# Mutating a minibinder against ribonuclease VapC

The target is the bacterial ribonuclease VapC: MIVDTSAIMAILLDEPERPSFVAMLAQTTLPRISAGSWIELAAVQGRGNRDFRHALERLVTEFGLRVEPVSTEQARIGAEAYRTYGQGSGHRARLNFGDCFAYALARESAEPLLFKGDDFGHTDVRAA

The starting binder is: MNLKKLTDAEIGKEIFERAQRVAEAFGLSPDDKELVFRQFIKKYGRLNGFDPEEVYNAFKEKYA

Predicted complex (target, then binder):
Amino acid sequence: MIVDTSAIMAILLDEPERPSFVAMLAQTTLPRISAGSWIELAAVQGRGNRDFRHALERLVTEFGLRVEPVSTEQARIGAEAYRTYGQGSGHRARLNFGDCFAYALARESAEPLLFKGDDFGHTDVRAA
Amino acid sequence: MNLKKLTDAEIGKEIFERAQRVAEAFGLSPDDKELVFRQFIKKYGRLNGFDPEEVYNAFKEKYA
Repeated sequence: MIVDTSAIMAILLDEPERPSFVAMLAQTTLPRISAGSWIELAAVQGRGNRDFRHALERLVTEFGLRVEPVSTEQARIGAEAYRTYGQGSGHRARLNFGDCFAYALARESAEPLLFKGDDFGHTDVRAA
Repeated sequence: MNLKKLTDAEIGKEIFERAQRVAEAFGLSPDDKELVFRQFIKKYGRLNGFDPEEVYNAFKEKYA
């Protein structure tokens, strides 16, 4: 199972999806997040003037969340995804820059994606 | 988590303590904590080759 930034933020901000997302992380043998999505978490924290470093360490330690490198293949997949689904493409998905990292890892691994919101639901990725 | 040489009840206790740390960190309800506990038991049963139900029951019998 691949985890998008939006799912992590739902847990950190106590959104209604927190209990279900935490339970899905608990049952997953190897939950993984793109290094691109990990950097996006830092950018979102800085913009909100918030510090989630301790909570992120807890997610990593207790669930075994693994940060995955962005491969050349993932970069190719993500670039094509932004062209197809990106903002300004005219597509309903309207993926942003950060979304393309989670998309690329989910597509390369052929694993379902855990996310909040509607954007990925308009793509060819499987919902977790 | 190193479950080597533990009894089923001790395995259940280690997993319960993990679920308890998660529940405290994220303010989970008692029902959500119980769900997380059962999900961790299933996960570690797959990883370590134990029966999740036997570990759960052994924990409940000894520590509940």

All structures and outcomes here are computed predictions, untested by experiment.

## Round 1: Q39F

The starting binder is the first template, the design to beat. Its Q39, in helix 2, rests against target A26 and Q27. What does phenylalanine do there?

The variant ranks worse, and the template stays. No reliable pose emerges, so the new contacts are unknown, but a rigid ring may fit poorly so close to the target helix.

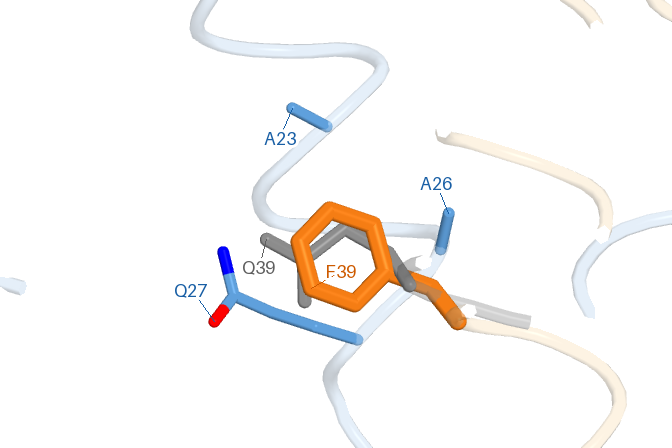
Q39F beside target A23, A26 and Q27, with the old side chain gray, the new one orange and target residues blue. Only one of the repeated predictions is pictured each time, with dashes for its possible hydrogen bonds; the discussion ignores those that don't recur across predictions.

## Round 2: D32W and L47N

In binder helix 2, D32 touches target P19 and L47 touches target T29. How does the design fare with tryptophan at 32 and asparagine at 47?

It scores below the template and cannot be placed with confidence. Either added bulk near P19 or the loss of a nonpolar contact with T29 could be responsible.

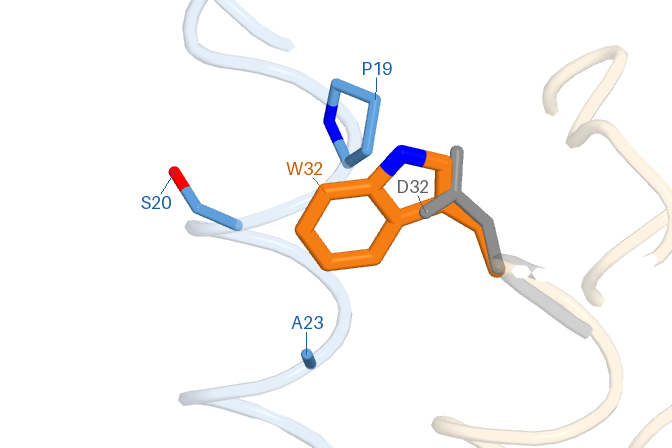
D32W with target P19, S20 and A23.

## Round 3: R21K and L47G

R21, in binder helix 1, forms a salt bridge with target E62 and lies near the like-charged target R58. What happens when it becomes lysine while binder L47, next to target T29, becomes glycine?

The modelled interface deteriorates sharply, leaving no dependable pose. Lysine keeps the charge but offers fewer hydrogen bonds, while glycine removes a side chain and tends to loosen helices. Either mutation might account for the drop.

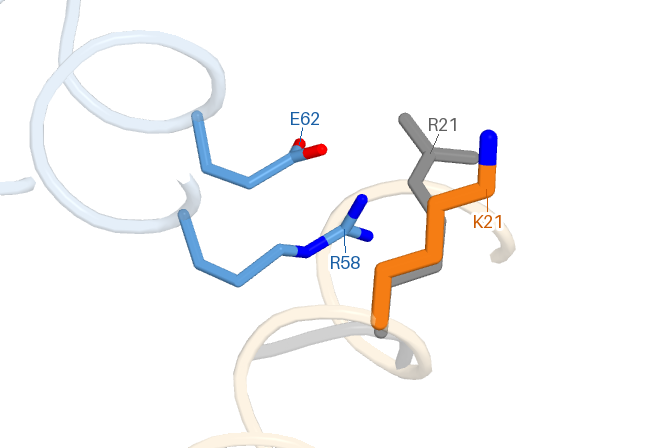
R21K with target R58 and E62.

## Round 4: K43Y

From helix 2, binder K43 lies along target Q27, T28 and T29 and hydrogen-bonds to the backbone of T28 and F63. How does tyrosine compare?

It ranks far lower, and the binder's position becomes uncertain. Backbone carbonyls suit a flexible, positively charged donor, a role that a stiff, neutral ring probably cannot fill.

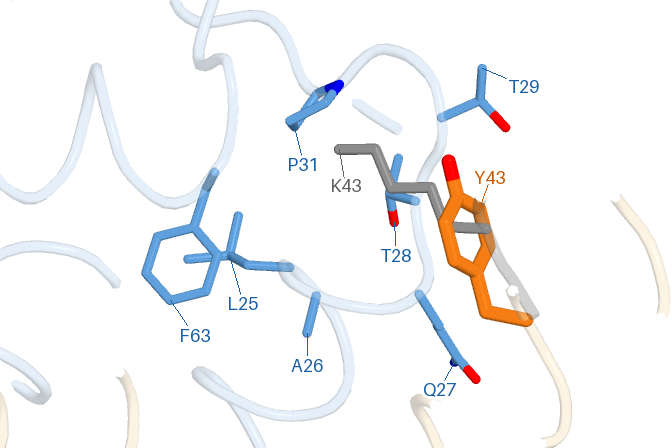
K43Y among target L25, A26, Q27, T28, T29, P31 and F63.

## Round 5: L28M

Binder L28, in the loop between helices 1 and 2, only grazes target R18 and V22. What is the effect of methionine?

The mutation is predicted to destabilize the complex. M28 settles against target V22, but binder F26 loses its contact with target R58. The local gain may come at the cost of disturbing a neighbor.

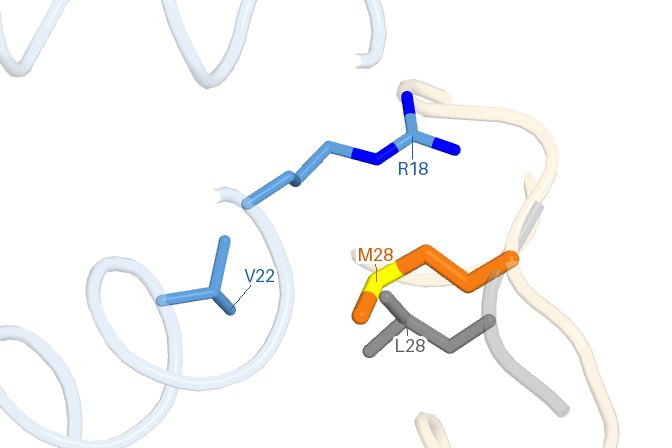
L28M near target R18 and V22.

## Round 6: F40Q

F40, in binder helix 2, sits against target A26 and F63. What follows from replacing it with glutamine?

The design scores far below the template, with no trustworthy pose. Both target partners are nonpolar, so a polar amide is probably a poor substitute for the ring that covers them.

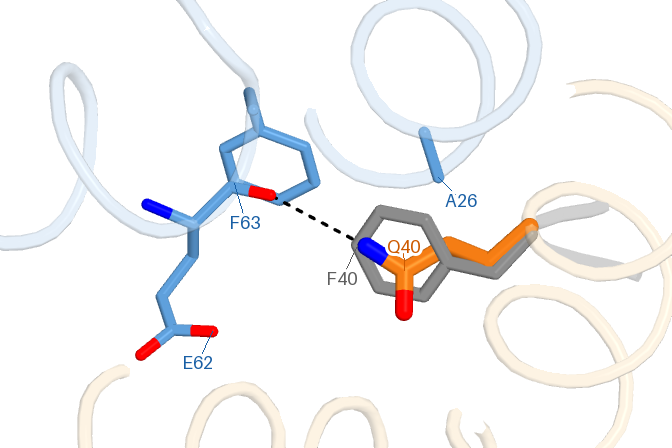
F40Q with target A26, E62 and F63.

## Round 7: Q39H

The template still has Q39 against target A26 and Q27. How does histidine fare in its place?

It ranks far worse, and its contacts cannot be established. Together with Q39F, this suggests that rings suit the position poorly, though size alone does not explain why histidine falls further than phenylalanine.

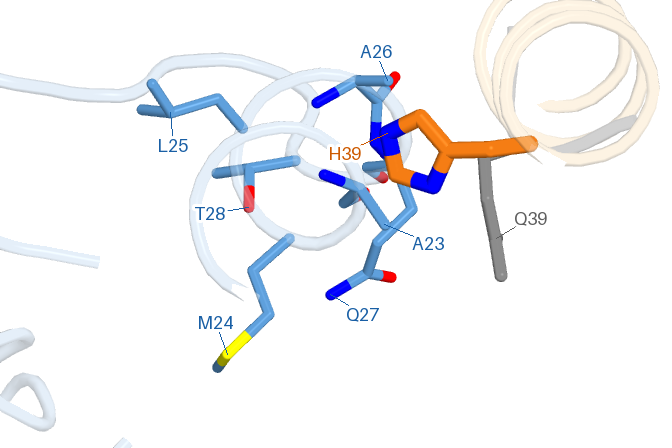
Q39H laid onto the template's pose, beside target residues A23 through T28.

## Round 8: F26M and L28M

F26, in binder helix 1, contacts target I11, R18, R58 and L59, and its backbone hydrogen-bonds to that R18. Binder L28 skims target R18 and V22. What if both become methionine?

The pair ranks lower and yields no convincing pose. Losing the broad aromatic face may cost packing, but L28M scores below the template on its own, so this round cannot isolate the effect of F26M.

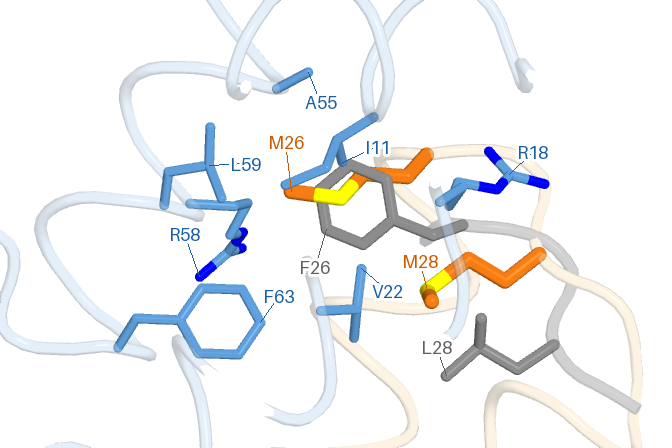
F26M and L28M with target I11, R18, V22, A55, R58, L59 and F63.

## Round 9: Q39A and K43R

Binder Q39 touches target A26 and Q27, while binder K43 runs along target Q27 to T29 and bonds to the backbone of T28 and F63. What comes of alanine at 39 with arginine at 43?

The modelled interface improves, and this design becomes the template. A39 nestles against target A23, A26 and Q27. R43 keeps lysine's contacts, adds a hydrogen bond to the backbone of target L25 and touches A26. Binder L28, V36 and K42 gain contacts with target R18, A23 and Q27, respectively. Meanwhile, binder R18 loses its packing against target E62, and binder R21 is no longer close to target R58.

Alanine may let helix 2 sit closer while arginine reaches more carbonyls, but neither mutation can be credited alone.

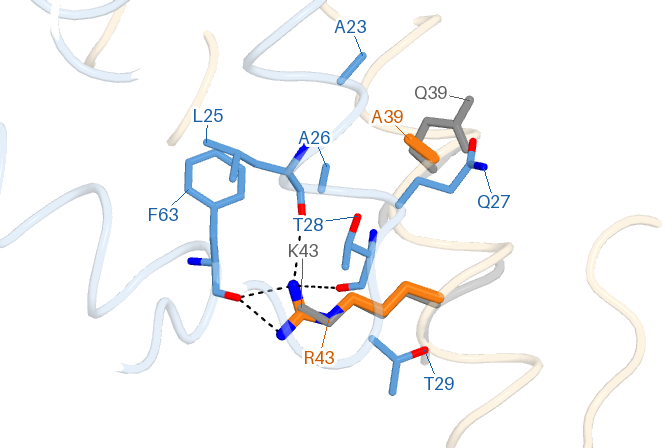
Q39A and K43R with target A23, L25 through T29, and F63.

## Round 10: F26M

In the new template, F26 contacts target I11 and L59, with a hydrogen bond from its backbone to target R18. What does methionine do as a single mutation?

It is predicted to destabilize the complex greatly, and no clear pose remains. Methionine is also nonpolar, so this patch seems to need the shape of the ring as well as its hydrophobicity.

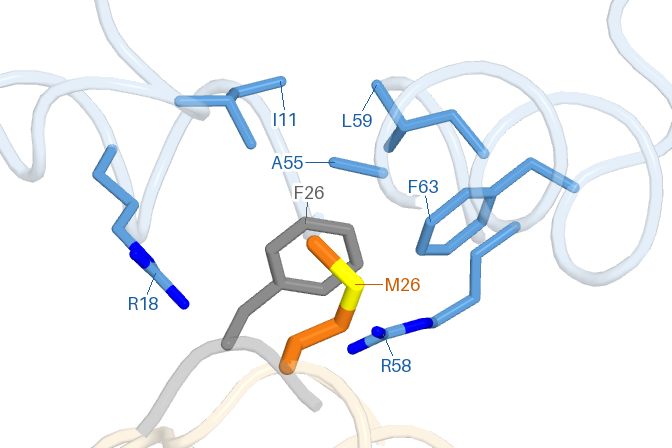
F26M with target I11, R18, A55, R58, L59 and F63.

## Round 11: F26Y

Tyrosine adds a hydroxyl to binder F26, the ring facing target I11 and L59. Where does that leave the design?

It scores below the template. Y26 keeps those contacts and the backbone bond to target R18, packs against that arginine, and hydrogen-bonds to the backbone of target A55. The added contacts do not explain the drop, though the new bond may fail to repay the cost of taking a hydroxyl out of water.

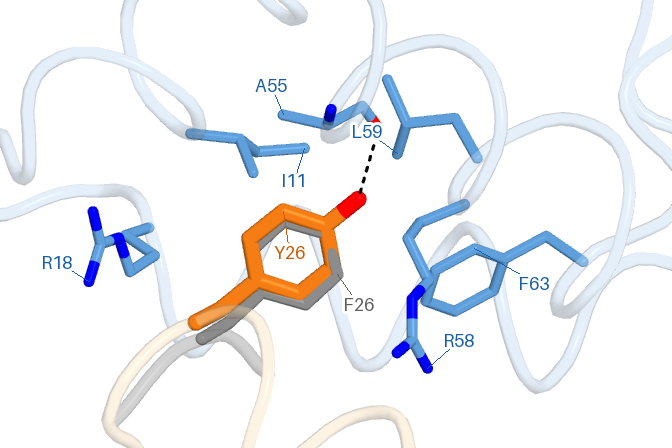
F26Y among target I11, R18, A55, R58, L59 and F63.

## Round 12: A25L

A25, in binder helix 1, scarcely reaches target R58. What difference does leucine make?

The variant ranks higher and takes over as the template. L25 lies against target R58, and binder F26 regains its packing with target R18. Leucine probably covers the nonpolar stretch of the R58 side chain, which seems to outweigh binder R21 returning close to that positive charge.

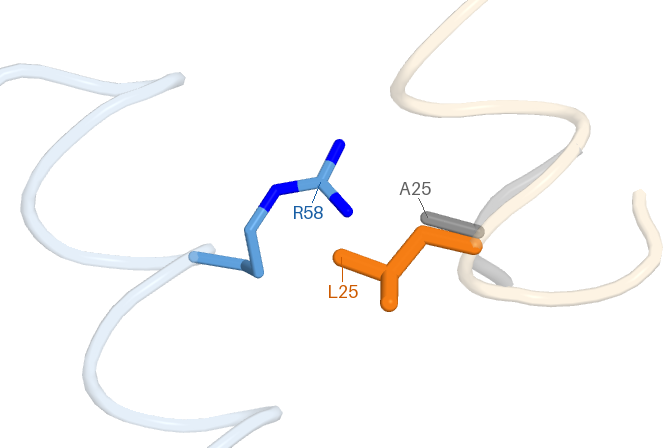
A25L beside target R58.

## Round 13: F40H

Binder F40 still covers target A26 and F63. How does the ring of histidine serve there?

The design ranks far worse, without a credible pose. Histidine is smaller and more polar than phenylalanine, so this result, like F40Q, points to a need for a large hydrophobic surface.

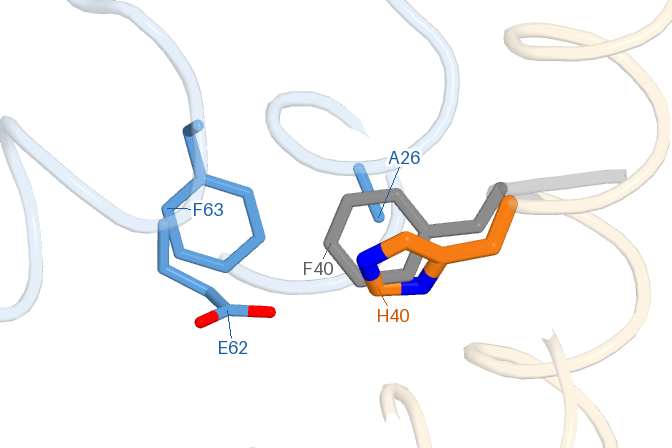
F40H with target A26, E62 and F63.

## Round 14: R46F and L47Q

In binder helix 2, R46 hydrogen-bonds to the backbone of target Q27, and L47 leans on target T29. What is the result of phenylalanine at 46 and glutamine at 47?

The modelled interface deteriorates. F46 only brushes T29, while Q47 keeps the contact that leucine makes. The lost hydrogen bond is a plausible cause, although the two mutations are not tested separately.

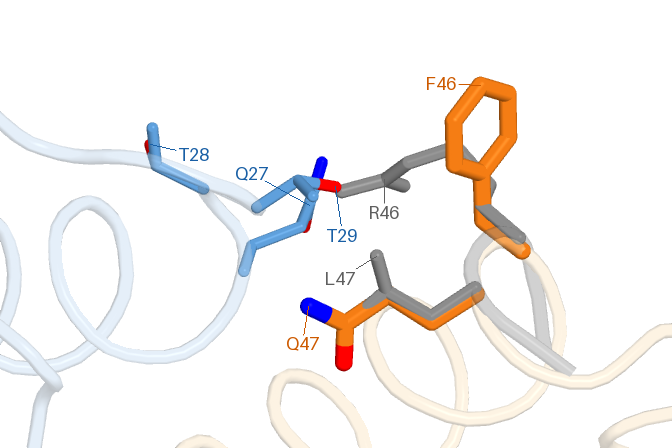
R46F and L47Q with target Q27, T28 and T29.

## Round 15: R21K and F40N

Binder R21 pairs with target E62, and binder F40 meets target A26 and F63. How do lysine at 21 and asparagine at 40 perform together?

They score far below the template, and the arrangement of the complex is unresolved. F40N fits the pattern of polar replacements at 40, but a contribution from R21K cannot be excluded.

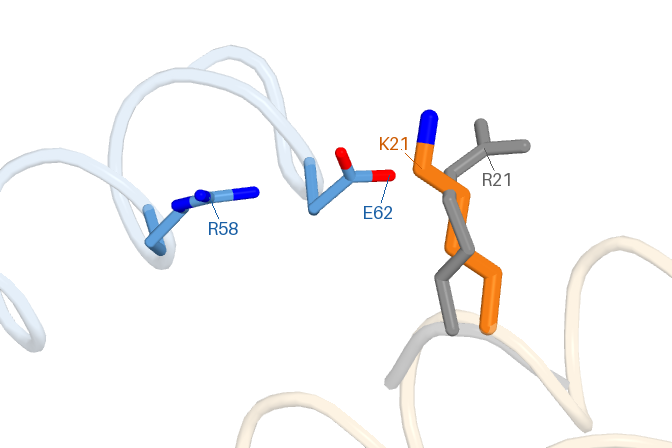
R21K beside target R58 and E62.

## Round 16: V36T

V36, in binder helix 2, contacts target V22 and A23. Threonine has a similar shape, with a hydroxyl in place of one methyl. What does the exchange do?

It is predicted to stabilize the complex and is carried into the template. T36 makes only faint contact with target V22 and A26, so the contacts do not explain the gain. A small polar group may simply suit this spot.

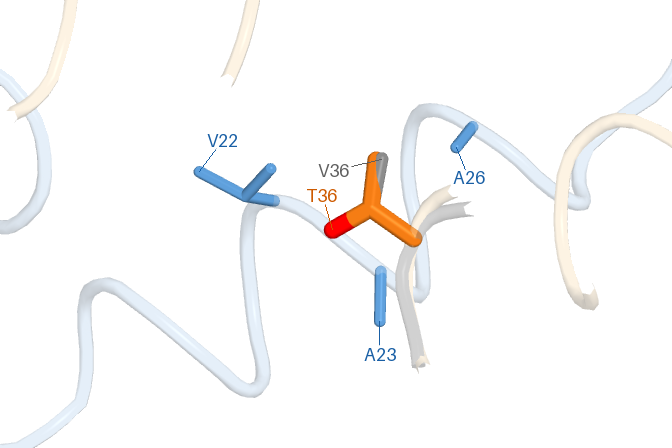
V36T with target V22, A23 and A26.

## Round 17: F40Y

What happens when binder F40, against target A26 and F63, gains the hydroxyl of tyrosine?

The variant ranks lower, so F40 stays. Y40 keeps both contacts and hydrogen-bonds to the backbone of target E62. Binder F26 gains contact with target F63 and binder R43 bonds to the backbone of target L25, but binder R18 loses its packing against E62. The retained ring may explain why tyrosine costs less than glutamine or histidine, yet added polarity again appears unfavorable.

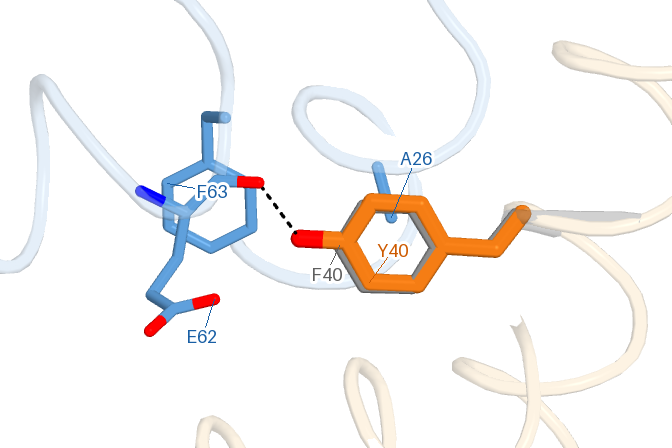
F40Y with target A26, E62 and F63.

## The final design

The best design comes from round 16. It carries A25L, V36T, Q39A and K43R, has a confidently predicted interface and ranks far better than the start.

Its sequence is: MNLKKLTDAEIGKEIFERAQRVAELFGLSPDDKELTFRAFIKRYGRLNGFDPEEVYNAFKEKYA

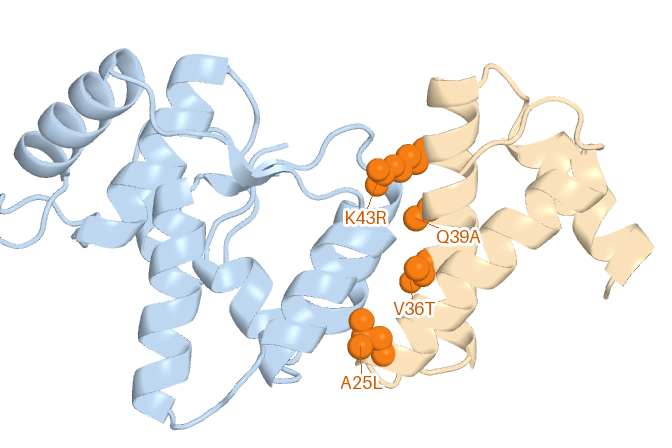
The whole final complex, with the target pale blue, the binder pale orange and the side chains that differ from the start as orange spheres.

## What VapC wants from a binder

The predictions favor two phenylalanine anchors: binder F26 against target I11, R18 and L59, and binder F40 against target A26 and F63. Every replacement tried at either position ranks lower, even tyrosine with its extra hydrogen bond.

Along helix 2, they favor a small residue at 39 together with arginine at 43, which in the final model bonds to the backbone of target T28, T29 and F63. Binder R46 supplies further hydrogen bonds to target Q27 and T29. Threonine is preferred to valine at 36, for unclear reasons.

On helix 1, leucine is favored over alanine at 25, where it reaches target R58. Binder R18 and R21 form salt bridges with target E62, and binder V22 touches E62 and F63, though no round isolates their value.

The predictions argue against rings at binder positions 39 and 43, polar groups at 40, and methionine at 26 or 28. Mutations at 21, 32, 46 and 47 appear only in pairs that rank lower, so the case against each is less certain.